Researcher: The target is the NYN domain-containing protein from Nostoc. What are the two sequences?

Modeller: Here they are, target first.

Target: MFFIDGENIVSRYQAMLKKGSIPKQPDCFFHEQDIYLWRPLNGIPDEPQYQNEFIRAYYYTSVTGDDVKFNAVFNSLKKIVTLAAKSQTLYPVLLKKDRKEIKAKGVDIQMTVDILSHVFQNNVDTVCLFSGDGDYVPVVREVISRGKKIFIGAFSDGFNSYLKQLADEIIDLDLIYFEQL

Starting binder, a minibinder: MLSLEELLREFVDLGIDEMKRMIIEYFIKLAKDDDDISGEDFQKLIVKLVRILFRAYAERRRRRRQ

Here is the predicted structure of the unmutated complex.
């Protein structure tokens, strides 16, 4: 199962651009205000040797605003399913933030509980986490302790070293989305 | 704010989806009220609670199948 922290992935992409990295496939990323959208037009990256182990994807992001904005972002996320690889199913998980409280922890909490729920119910053999945030180290340790494989997809910018060491496999987003000089 | 023991008492006889929703609400409220806890320490607390609750849920489901 893929678990995608949309805000982390898009924010780290933007940080790579700011550092002068030359993008490939820039149309896959969109960031405007509090909207963080990654649209992998050729499907969500995986390791070819695992032969479609990652058929379900949960995409987590949040928005501040009214129901009109919420529905517009939700519909944009659903379009990823129609553009993604034929064998992958995308499940958008969109959280509504308070206008007065711009706290990012809601996505982290939701994603952590969902990962652990699938692991404890034995619904998954391999967890693929798309985030480099070291705050996920405790979740990753629990996944490992339950005998599950853990794959981590991230950009090099801000990729936590402990998280990198725990991964069974790393999906290097730099190789996919940036020119290698 | 509910303590860990109070939260466990409220989860008796809940389904998985309701249990998940209540856990998420609890931690969102906790994150709003306590800015001093580190993100990693906060995640450790989530892992601990979810482990305990899913263990209790699995035990109740096993007994009901007998």
């Amino acid at each position: 199962m893929f678990f995608i922290d949309g805000e982390n992935i898009v924010s780290r992409y933007q940080a790579m651009l700011k550092k002068g990295s030359i993008p490939k496939q820039p149309d896959c990323f969109f960031h405007e205000q509090d909207i963080y959208l990654w649209r992998p037009l050729n499907g969500i990256p995986d390791e070819p040797q695992y032969q479609n182990e990652f058929i379900r994807a949960y995409y987590y992001t949040s928005v501040t605003g009214d129901d009109v904005k919420f529905n517009a972002v939700f519909n944009s996320l659903k379009k990823i399913v129609t553009l993604a690889a034929k064998s992958q199913t995308l499940y958008p998980v969109l959280l509504k933030k308070d206008r007065k409280e711009i706290k990012a922890k809601g996505v982290d909490i939701q994603m952590t509980v969902d990962i652990l729920s699938h692991v404890f119910q034995n619904n998954v053999d391999t967890v693929c986490l798309f985030s480099g945030d070291g705050d996920y180290v405790p979740v990753v340790r629990e996944v490992i302790s339950r005998g599950k494989k853990i794959f981590i997809g991230a950009f090099s910018d801000g990729f936590n070293s402990y998280l990198k060491q725990l991964a069974d496999e790393i999906i290097d987003l730099d190789l996919i989305y940036f020119e290698q000089l | 704010m509910l303590s860990l023991e109070e939260l466990l008492r409220e989860f008796v006889d809940l389904g998985i989806d309701e249990m998940k929703r209540m856990i998420i609400e609890y931690f969102i409220k906790l994150a709003k009220d306590d800015d001093d806890i580190s993100g990693e320490d906060f995640q450790k607390l989530i892992v601990k609670l979810v482990r305990i609750l899913f263990r209790a849920y699995a035990e109740r489901r096993r007994r009901r199948r007998q």

Every structure and every change in binding discussed here is a model's prediction; none of it was measured.

Researcher: The first trial makes two substitutions in the binder's helix 2, Lys20Pro and Ile28Leu. What happens?

Modeller: Computed binding goes down sharply, so the starting design remains the best design so far. Lys20 had packed against the target's Val113, Asp114 and Ser117 and formed a salt bridge with Asp114, while Ile28 only grazed Gly106 and Ile109. The model finds no reliable placement for the variant. Proline fits poorly inside a helix, which probably contributes, though the two changes cannot be separated.

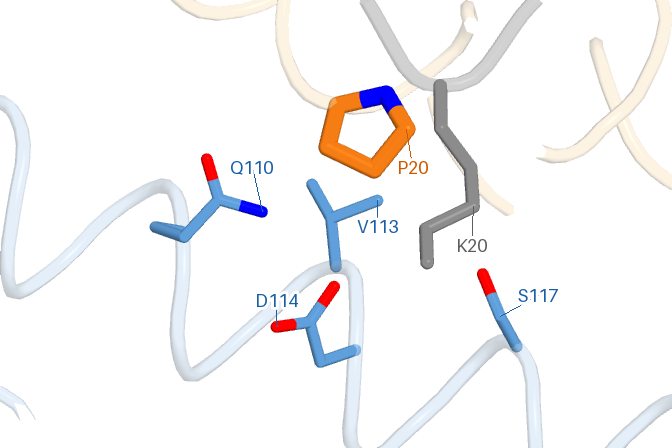
Close-up of Lys20Pro, with the old side chain gray, the new one orange, and the target's Gln110, Val113, Asp114 and Ser117 blue. The close-ups each come from a single predicted structure, whose polar contacts are dashed; the text follows the consensus of the predictions, so the two can differ.

Researcher: Next come two substitutions in helix 3, Glu40Asp and Phe42Asp. Does the binder tolerate them?

Modeller: No, this trial is expected to hurt badly, and neither change is kept. Glu40 had packed on the target's Pro138, with its backbone hydrogen-bonded to Asp135, and Phe42 had packed on Ile109. The variant has no dependable pose. Putting a charged side chain where an aromatic one met a greasy isoleucine is a likely part of the problem.

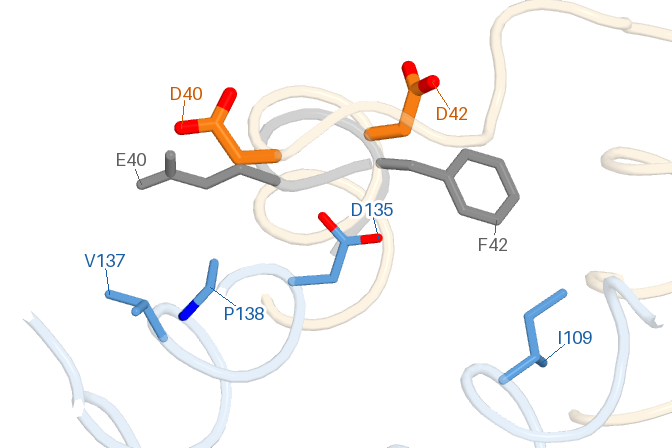
Close-up of Glu40Asp and Phe42Asp, with the target's Ile109, Asp135, Val137 and Pro138.

Researcher: What about Gly39Ser, at the start of helix 3, with Val50Ile further along it?

Modeller: The pair underperforms in silico, and the best design so far stands. Ile50 keeps its predecessor's contacts with the target's Leu116 and Phe120 and adds Val113. Ser39 now packs on Asp135, but neighboring Glu40 loses its backbone hydrogen bond to Asp135 and its packing on Pro138, and Gln43 loses Thr112. Those losses may outweigh the larger side chain's gain.

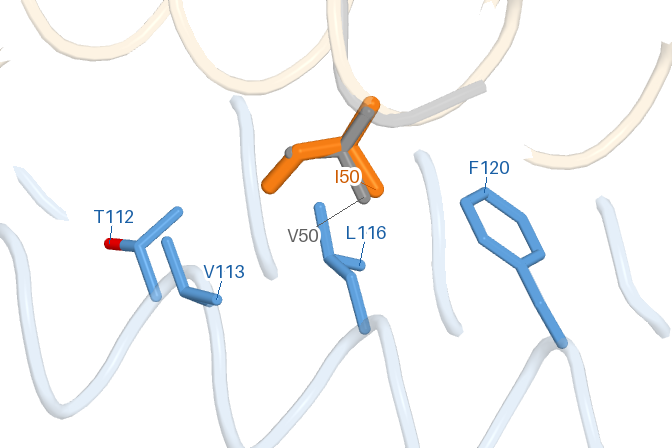
Close-up of Val50Ile, with the target's Thr112, Val113, Leu116 and Phe120.

Researcher: Now helix 2 again: Ile16Asn and Lys32Gln. Can polar, uncharged side chains do these jobs?

Modeller: The modelled interaction gets weaker, so both are dropped. Asn16 replaces packing on the target's Gln121 with a hydrogen bond to it. Lys32 had a salt bridge with Glu101 and a backbone hydrogen bond to Lys103; Gln32 merely brushes Ile102 and Lys103. Losing the charge pair is a plausible cause, but not an isolated one.

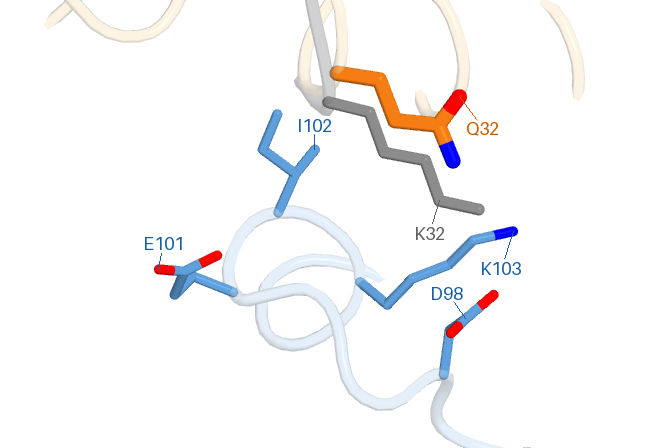
Close-up of Lys32Gln, with the target's Asp98, Glu101, Ile102 and Lys103.

Researcher: Then take Lys32 all the way to an acid, Lys32Asp, alongside Lys44Arg in helix 3.

Modeller: Predicted binding is essentially unchanged, and the best design so far is retained. Arg44 packs on the target's Pro138 just as Lys44 did. Asp32 gives up the salt bridge with Glu101 and only skims Ile102. The contacts don't explain why that loss costs so little here.

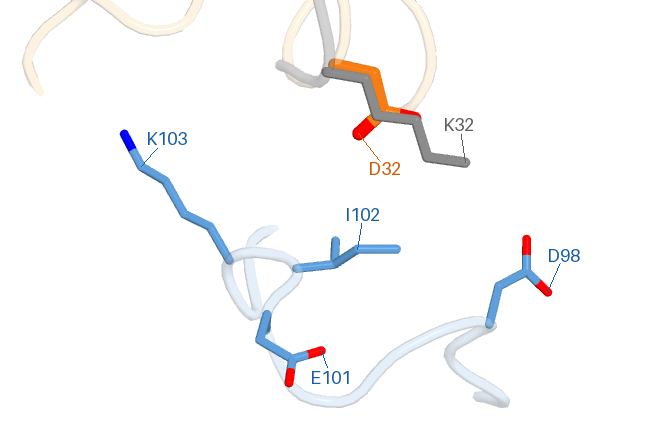
Close-up of Lys32Asp, with the target's Asp98, Glu101, Ile102 and Lys103.

Researcher: How does Ile16Glu in helix 2 fare, together with Phe54Tyr in helix 3?

Modeller: It comes out level, so neither is carried forward. Glu16 still packs on the target's Gln121 and adds a hydrogen bond to it. Tyr54 keeps Phe54's packing on Ser117 and Phe120 and also reaches Gln121. Both new side chains suit a polar glutamine, which may be why nothing is lost.

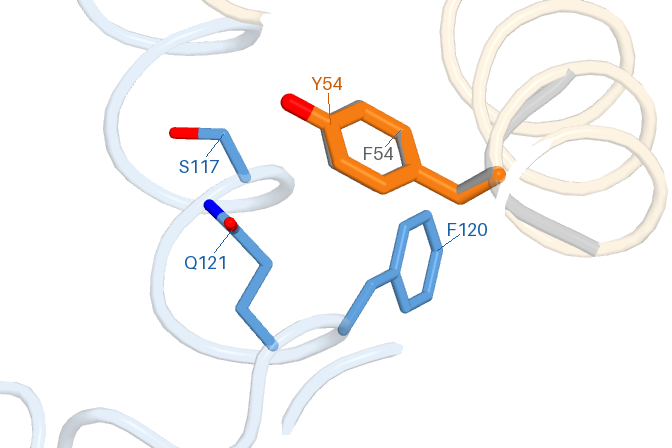
Close-up of Phe54Tyr, with the target's Ser117, Phe120 and Gln121.

Researcher: Another pair spans both helices: Phe27Glu in helix 2 and Arg51Tyr in helix 3.

Modeller: This trial is expected to hurt, and by a large margin; both are discarded. Phe27 had packed on the target's Ile109. Arg51 had packed on Phe120 and paired with Glu142, despite lying near the like-charged Arg146. The variant's pose can't be trusted. A charged group facing Ile109 is again a probable liability, though Arg51Tyr may share the blame.

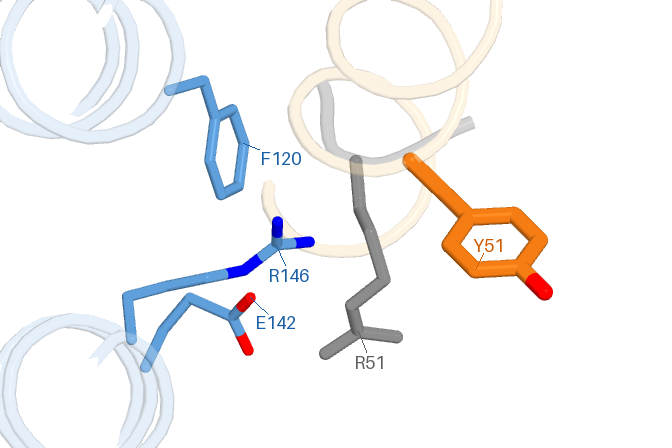
Close-up of Arg51Tyr, laid onto the earlier design's pose, with the target's Phe120, Glu142 and Arg146.

Researcher: Here the greasy and charged positions trade character within helix 2: Lys20Ile and Ile24Arg. Does the swap balance?

Modeller: It doesn't; computed binding goes down and the best design so far is unchanged. Arg24 does form a salt bridge with the target's Asp114, replacing the one from Lys20, but loses packing on Ile109. Ile20 touches only Ser117. The charge pair survives while packing shrinks, which may account for the drop.

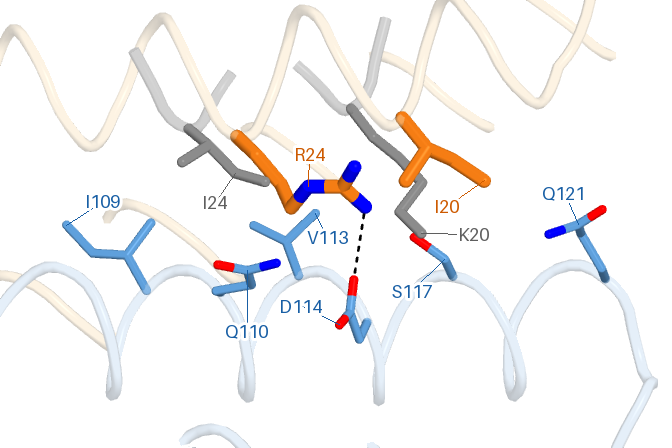
Close-up of Lys20Ile and Ile24Arg, with the target's Ile109, Gln110, Val113, Asp114, Ser117 and Gln121.

Researcher: Would keeping the positive charge work better, with Lys20Arg? It comes with Gly39His.

Modeller: The combination underperforms in silico and is set aside. Arg20 keeps the salt bridge with the target's Asp114 and the packing on Val113, losing only Ser117. His39 packs on Lys105, and Glu40 again loses its contacts with Asp135 and Pro138, as Gln43 does with Thr112. With the charge pair intact, those losses around position 39 look the likelier cause.

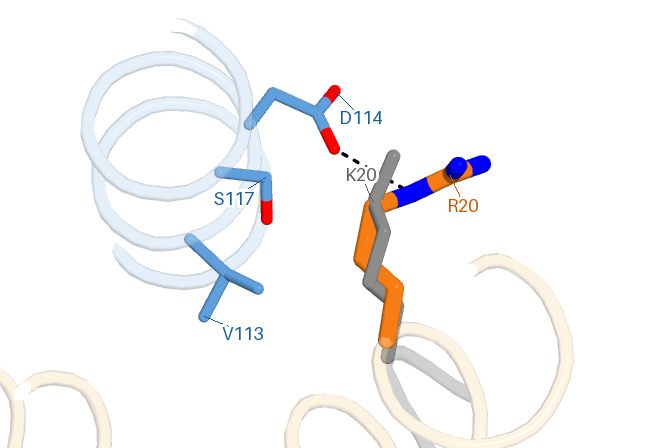
Close-up of Lys20Arg, with the target's Val113, Asp114 and Ser117.

Researcher: Three at once now: Lys20His in helix 2, Asp35Ala in the loop after it, and Gln43Pro in helix 3.

Modeller: The modelled interaction weakens, so none is kept. His20 holds the target's Asp114 by a hydrogen bond rather than a salt bridge. Ala35 cannot replace Asp35's salt bridge with Lys103, and Pro43 loses the hydrogen bond to Thr112. Lys32's salt bridge with Glu101 and Glu40's contacts go too. Fewer polar and charged links fit the result, without singling out one change.

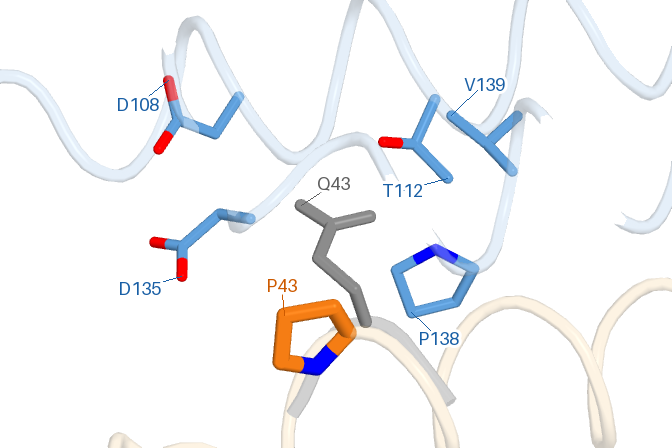
Close-up of Gln43Pro, with the target's Asp108, Thr112, Asp135, Pro138 and Val139.

Researcher: And Lys20Asn, paired with Lys44Val in helix 3?

Modeller: There is no real difference in predicted binding, and the best design so far stays put. Asn20 loses the salt bridge with the target's Asp114 but packs on Val113 and hydrogen-bonds to Ser117. Val44 still packs on Pro138. Lys32 also loses its salt bridge with Glu101, so the contacts alone would suggest a worse result than this.

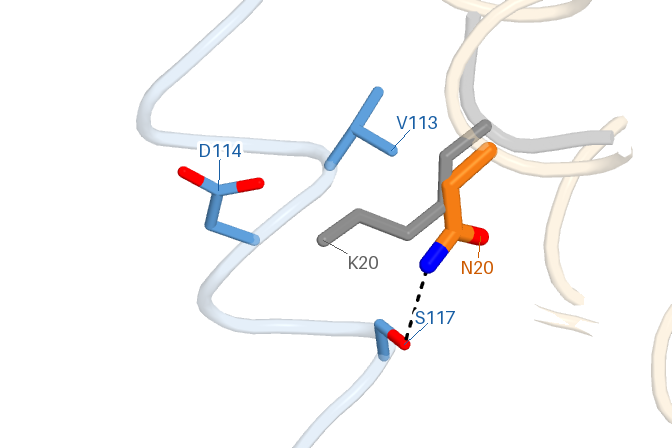
Close-up of Lys20Asn, with the target's Val113, Asp114 and Ser117.

Researcher: Two milder changes follow: Ile24Val in helix 2 and Ile37Met in the loop.

Modeller: This one outperforms the start in silico, so Val24 and Met37 are carried forward in a new best design so far. Val24 keeps the packing on the target's Ile109, Gln110 and Val113. Met37 loses only a faint touch on Lys105. These contacts don't reveal where the gain comes from.

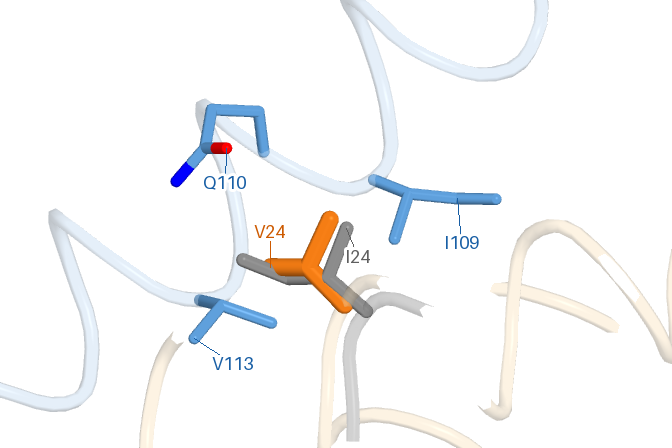
Close-up of Ile24Val, with the target's Ile109, Gln110 and Val113.

Researcher: On that background, try Lys32Glu in helix 2, with Ile46Val and Phe54Tyr in helix 3.

Modeller: Computed binding falls, and all three are dropped. In the best design so far, Lys32 only grazes the target's Glu101; Glu32 has no steady contact. Val46 keeps Thr112 but loses Ile109, Tyr54 loses Ser117, and Gln43 loses its packing on Thr112. The smaller side chain at 46 may leave Ile109 less well covered.

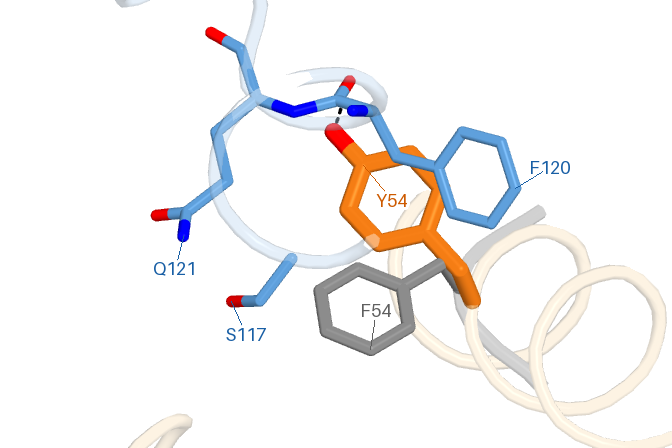
Close-up of Phe54Tyr on the newer background, with the target's Ser117, Phe120 and Gln121.

Researcher: Next is a charge reversal in helix 3, Arg51Glu, with Ala31Gln in helix 2.

Modeller: The prediction barely moves, so the best design so far holds. Glu51 still packs on the target's Phe120 but switches partners, pairing with Arg146 and sitting near the like-charged Glu142. That exchange of one attraction for another may explain the tie. Gln31, like Ala31, only skims Lys105 and Ile109.

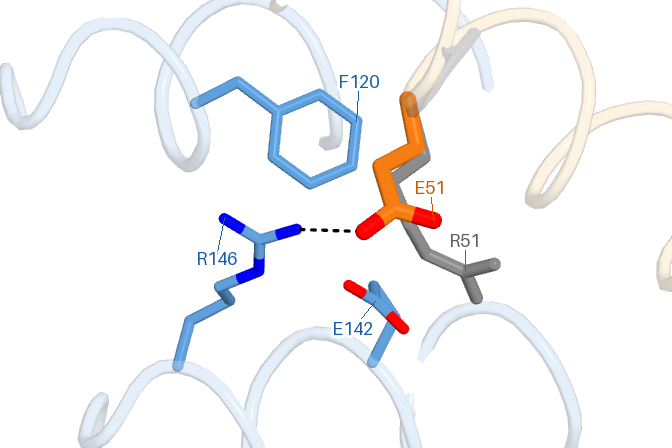
Close-up of Arg51Glu, with the target's Phe120, Glu142 and Arg146.

Researcher: What if position 31 gains a positive charge? The trial is Arg21Glu and Ala31Arg in helix 2, plus Asp34Asn in the loop.

Modeller: It is expected to help, and all three join the best design so far. Arg31 forms a salt bridge with the target's Asp108 and packs on Ile109, where Ala31 had only light contact. That new charge pair is a reasonable explanation, although positions 21 and 34, which don't steadily touch the target before or after, may contribute.

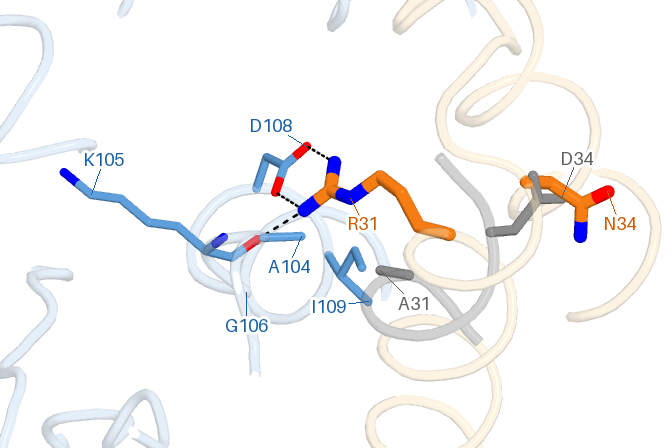
Close-up of Ala31Arg and Asp34Asn, with the target's Ala104, Lys105, Gly106, Asp108 and Ile109.

Researcher: Helix 1 hasn't come up yet. What do Phe11Trp and Val12Ala do?

Modeller: The modelled interaction gets stronger, and both are carried forward. Yet neither position steadily touches the target, before or after. Any effect would have to be indirect, perhaps through the binder's own fold, and the contacts can't confirm that.

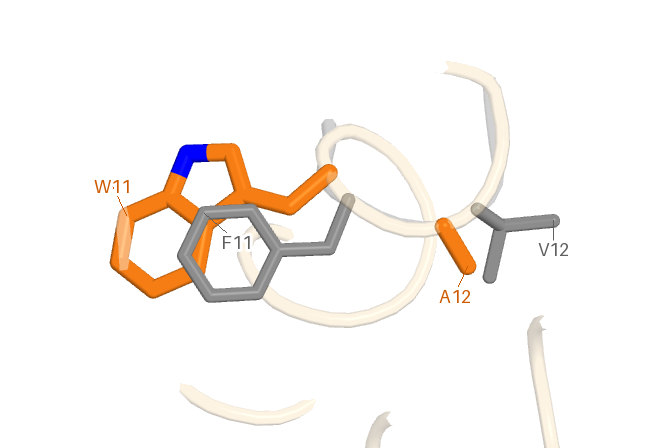
Close-up of Phe11Trp and Val12Ala, where no target residue is close enough to be drawn.

Researcher: And Met19Phe with Ile28Asn, both in helix 2?

Modeller: Predicted binding goes down, so the best design so far keeps Met19 and Ile28. Position 19 has no steady target contact either way. Ile28 packs on the target's Gly106, while Asn28 only grazes it and Ile109. Phe27 gains Val113 and Gln43 gains a hydrogen bond to Asp108, but Gln43 loses packing on Thr112 and Phe54 loses Gln121. Weaker packing at 28 may tip the balance.

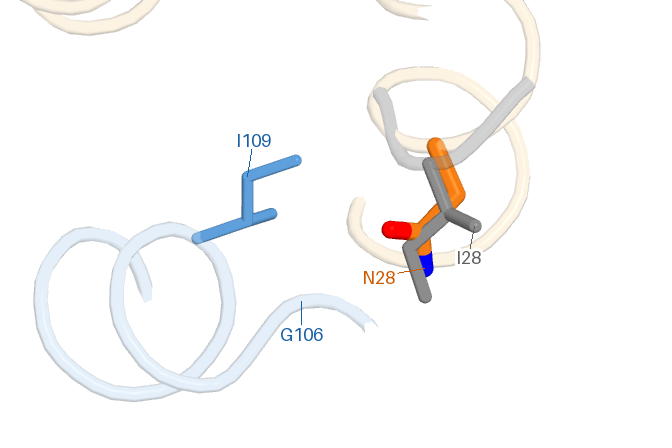
Close-up of Ile28Asn, with the target's Gly106 and Ile109.

Researcher: Which design ends up on top?

Modeller: The one carrying Phe11Trp, Val12Ala, Arg21Glu, Ile24Val, Ala31Arg, Asp34Asn and Ile37Met. It is predicted to bind far better than the start.

Final binder: MLSLEELLREWADLGIDEMKEMIVEYFIKLRKDNDDMSGEDFQKLIVKLVRILFRAYAERRRRRRQ

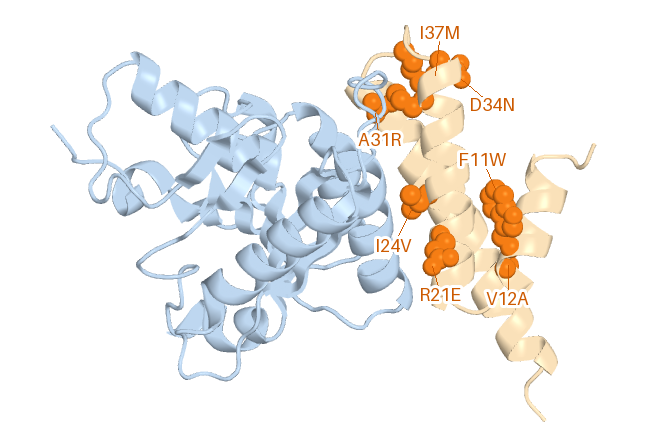
The whole final complex, with the target pale blue, the binder pale orange, and side chains that differ from the start shown as orange spheres.

Researcher: So what does this target want from a binder?

Modeller: The predictions favor two helices with a greasy core and charged or polar contacts around it. Phe27, Phe42 and Ile46 cover the target's Ile109, and Val47, Val50 and Phe54 line the stretch around Leu116 and Phe120. Those positions call for hydrophobic side chains; acids at 27 or 42 appear only in trials that fare very badly. At 24, valine is favored over arginine, and at 28 isoleucine looks safer than asparagine.

Around that core, Arg31 suits Asp108, and Lys20 suits Asp114, though asparagine at 20 came through level in one pairing. Gln43 serves Thr112. Position 51 accepts either charge, since Glu142 and Arg146 lie close together, and position 16 accepts isoleucine or glutamate beside Gln121. Lys32's link to Glu101 seems useful but not essential.

Avoid proline at 20, and be wary of replacing Gly39: both attempts coincide with lost contacts at Glu40 and Gln43. Most of these substitutions were tried together, so they are leanings, not isolated effects. The gain from the helix 1 pair is a reminder that contacts don't explain everything.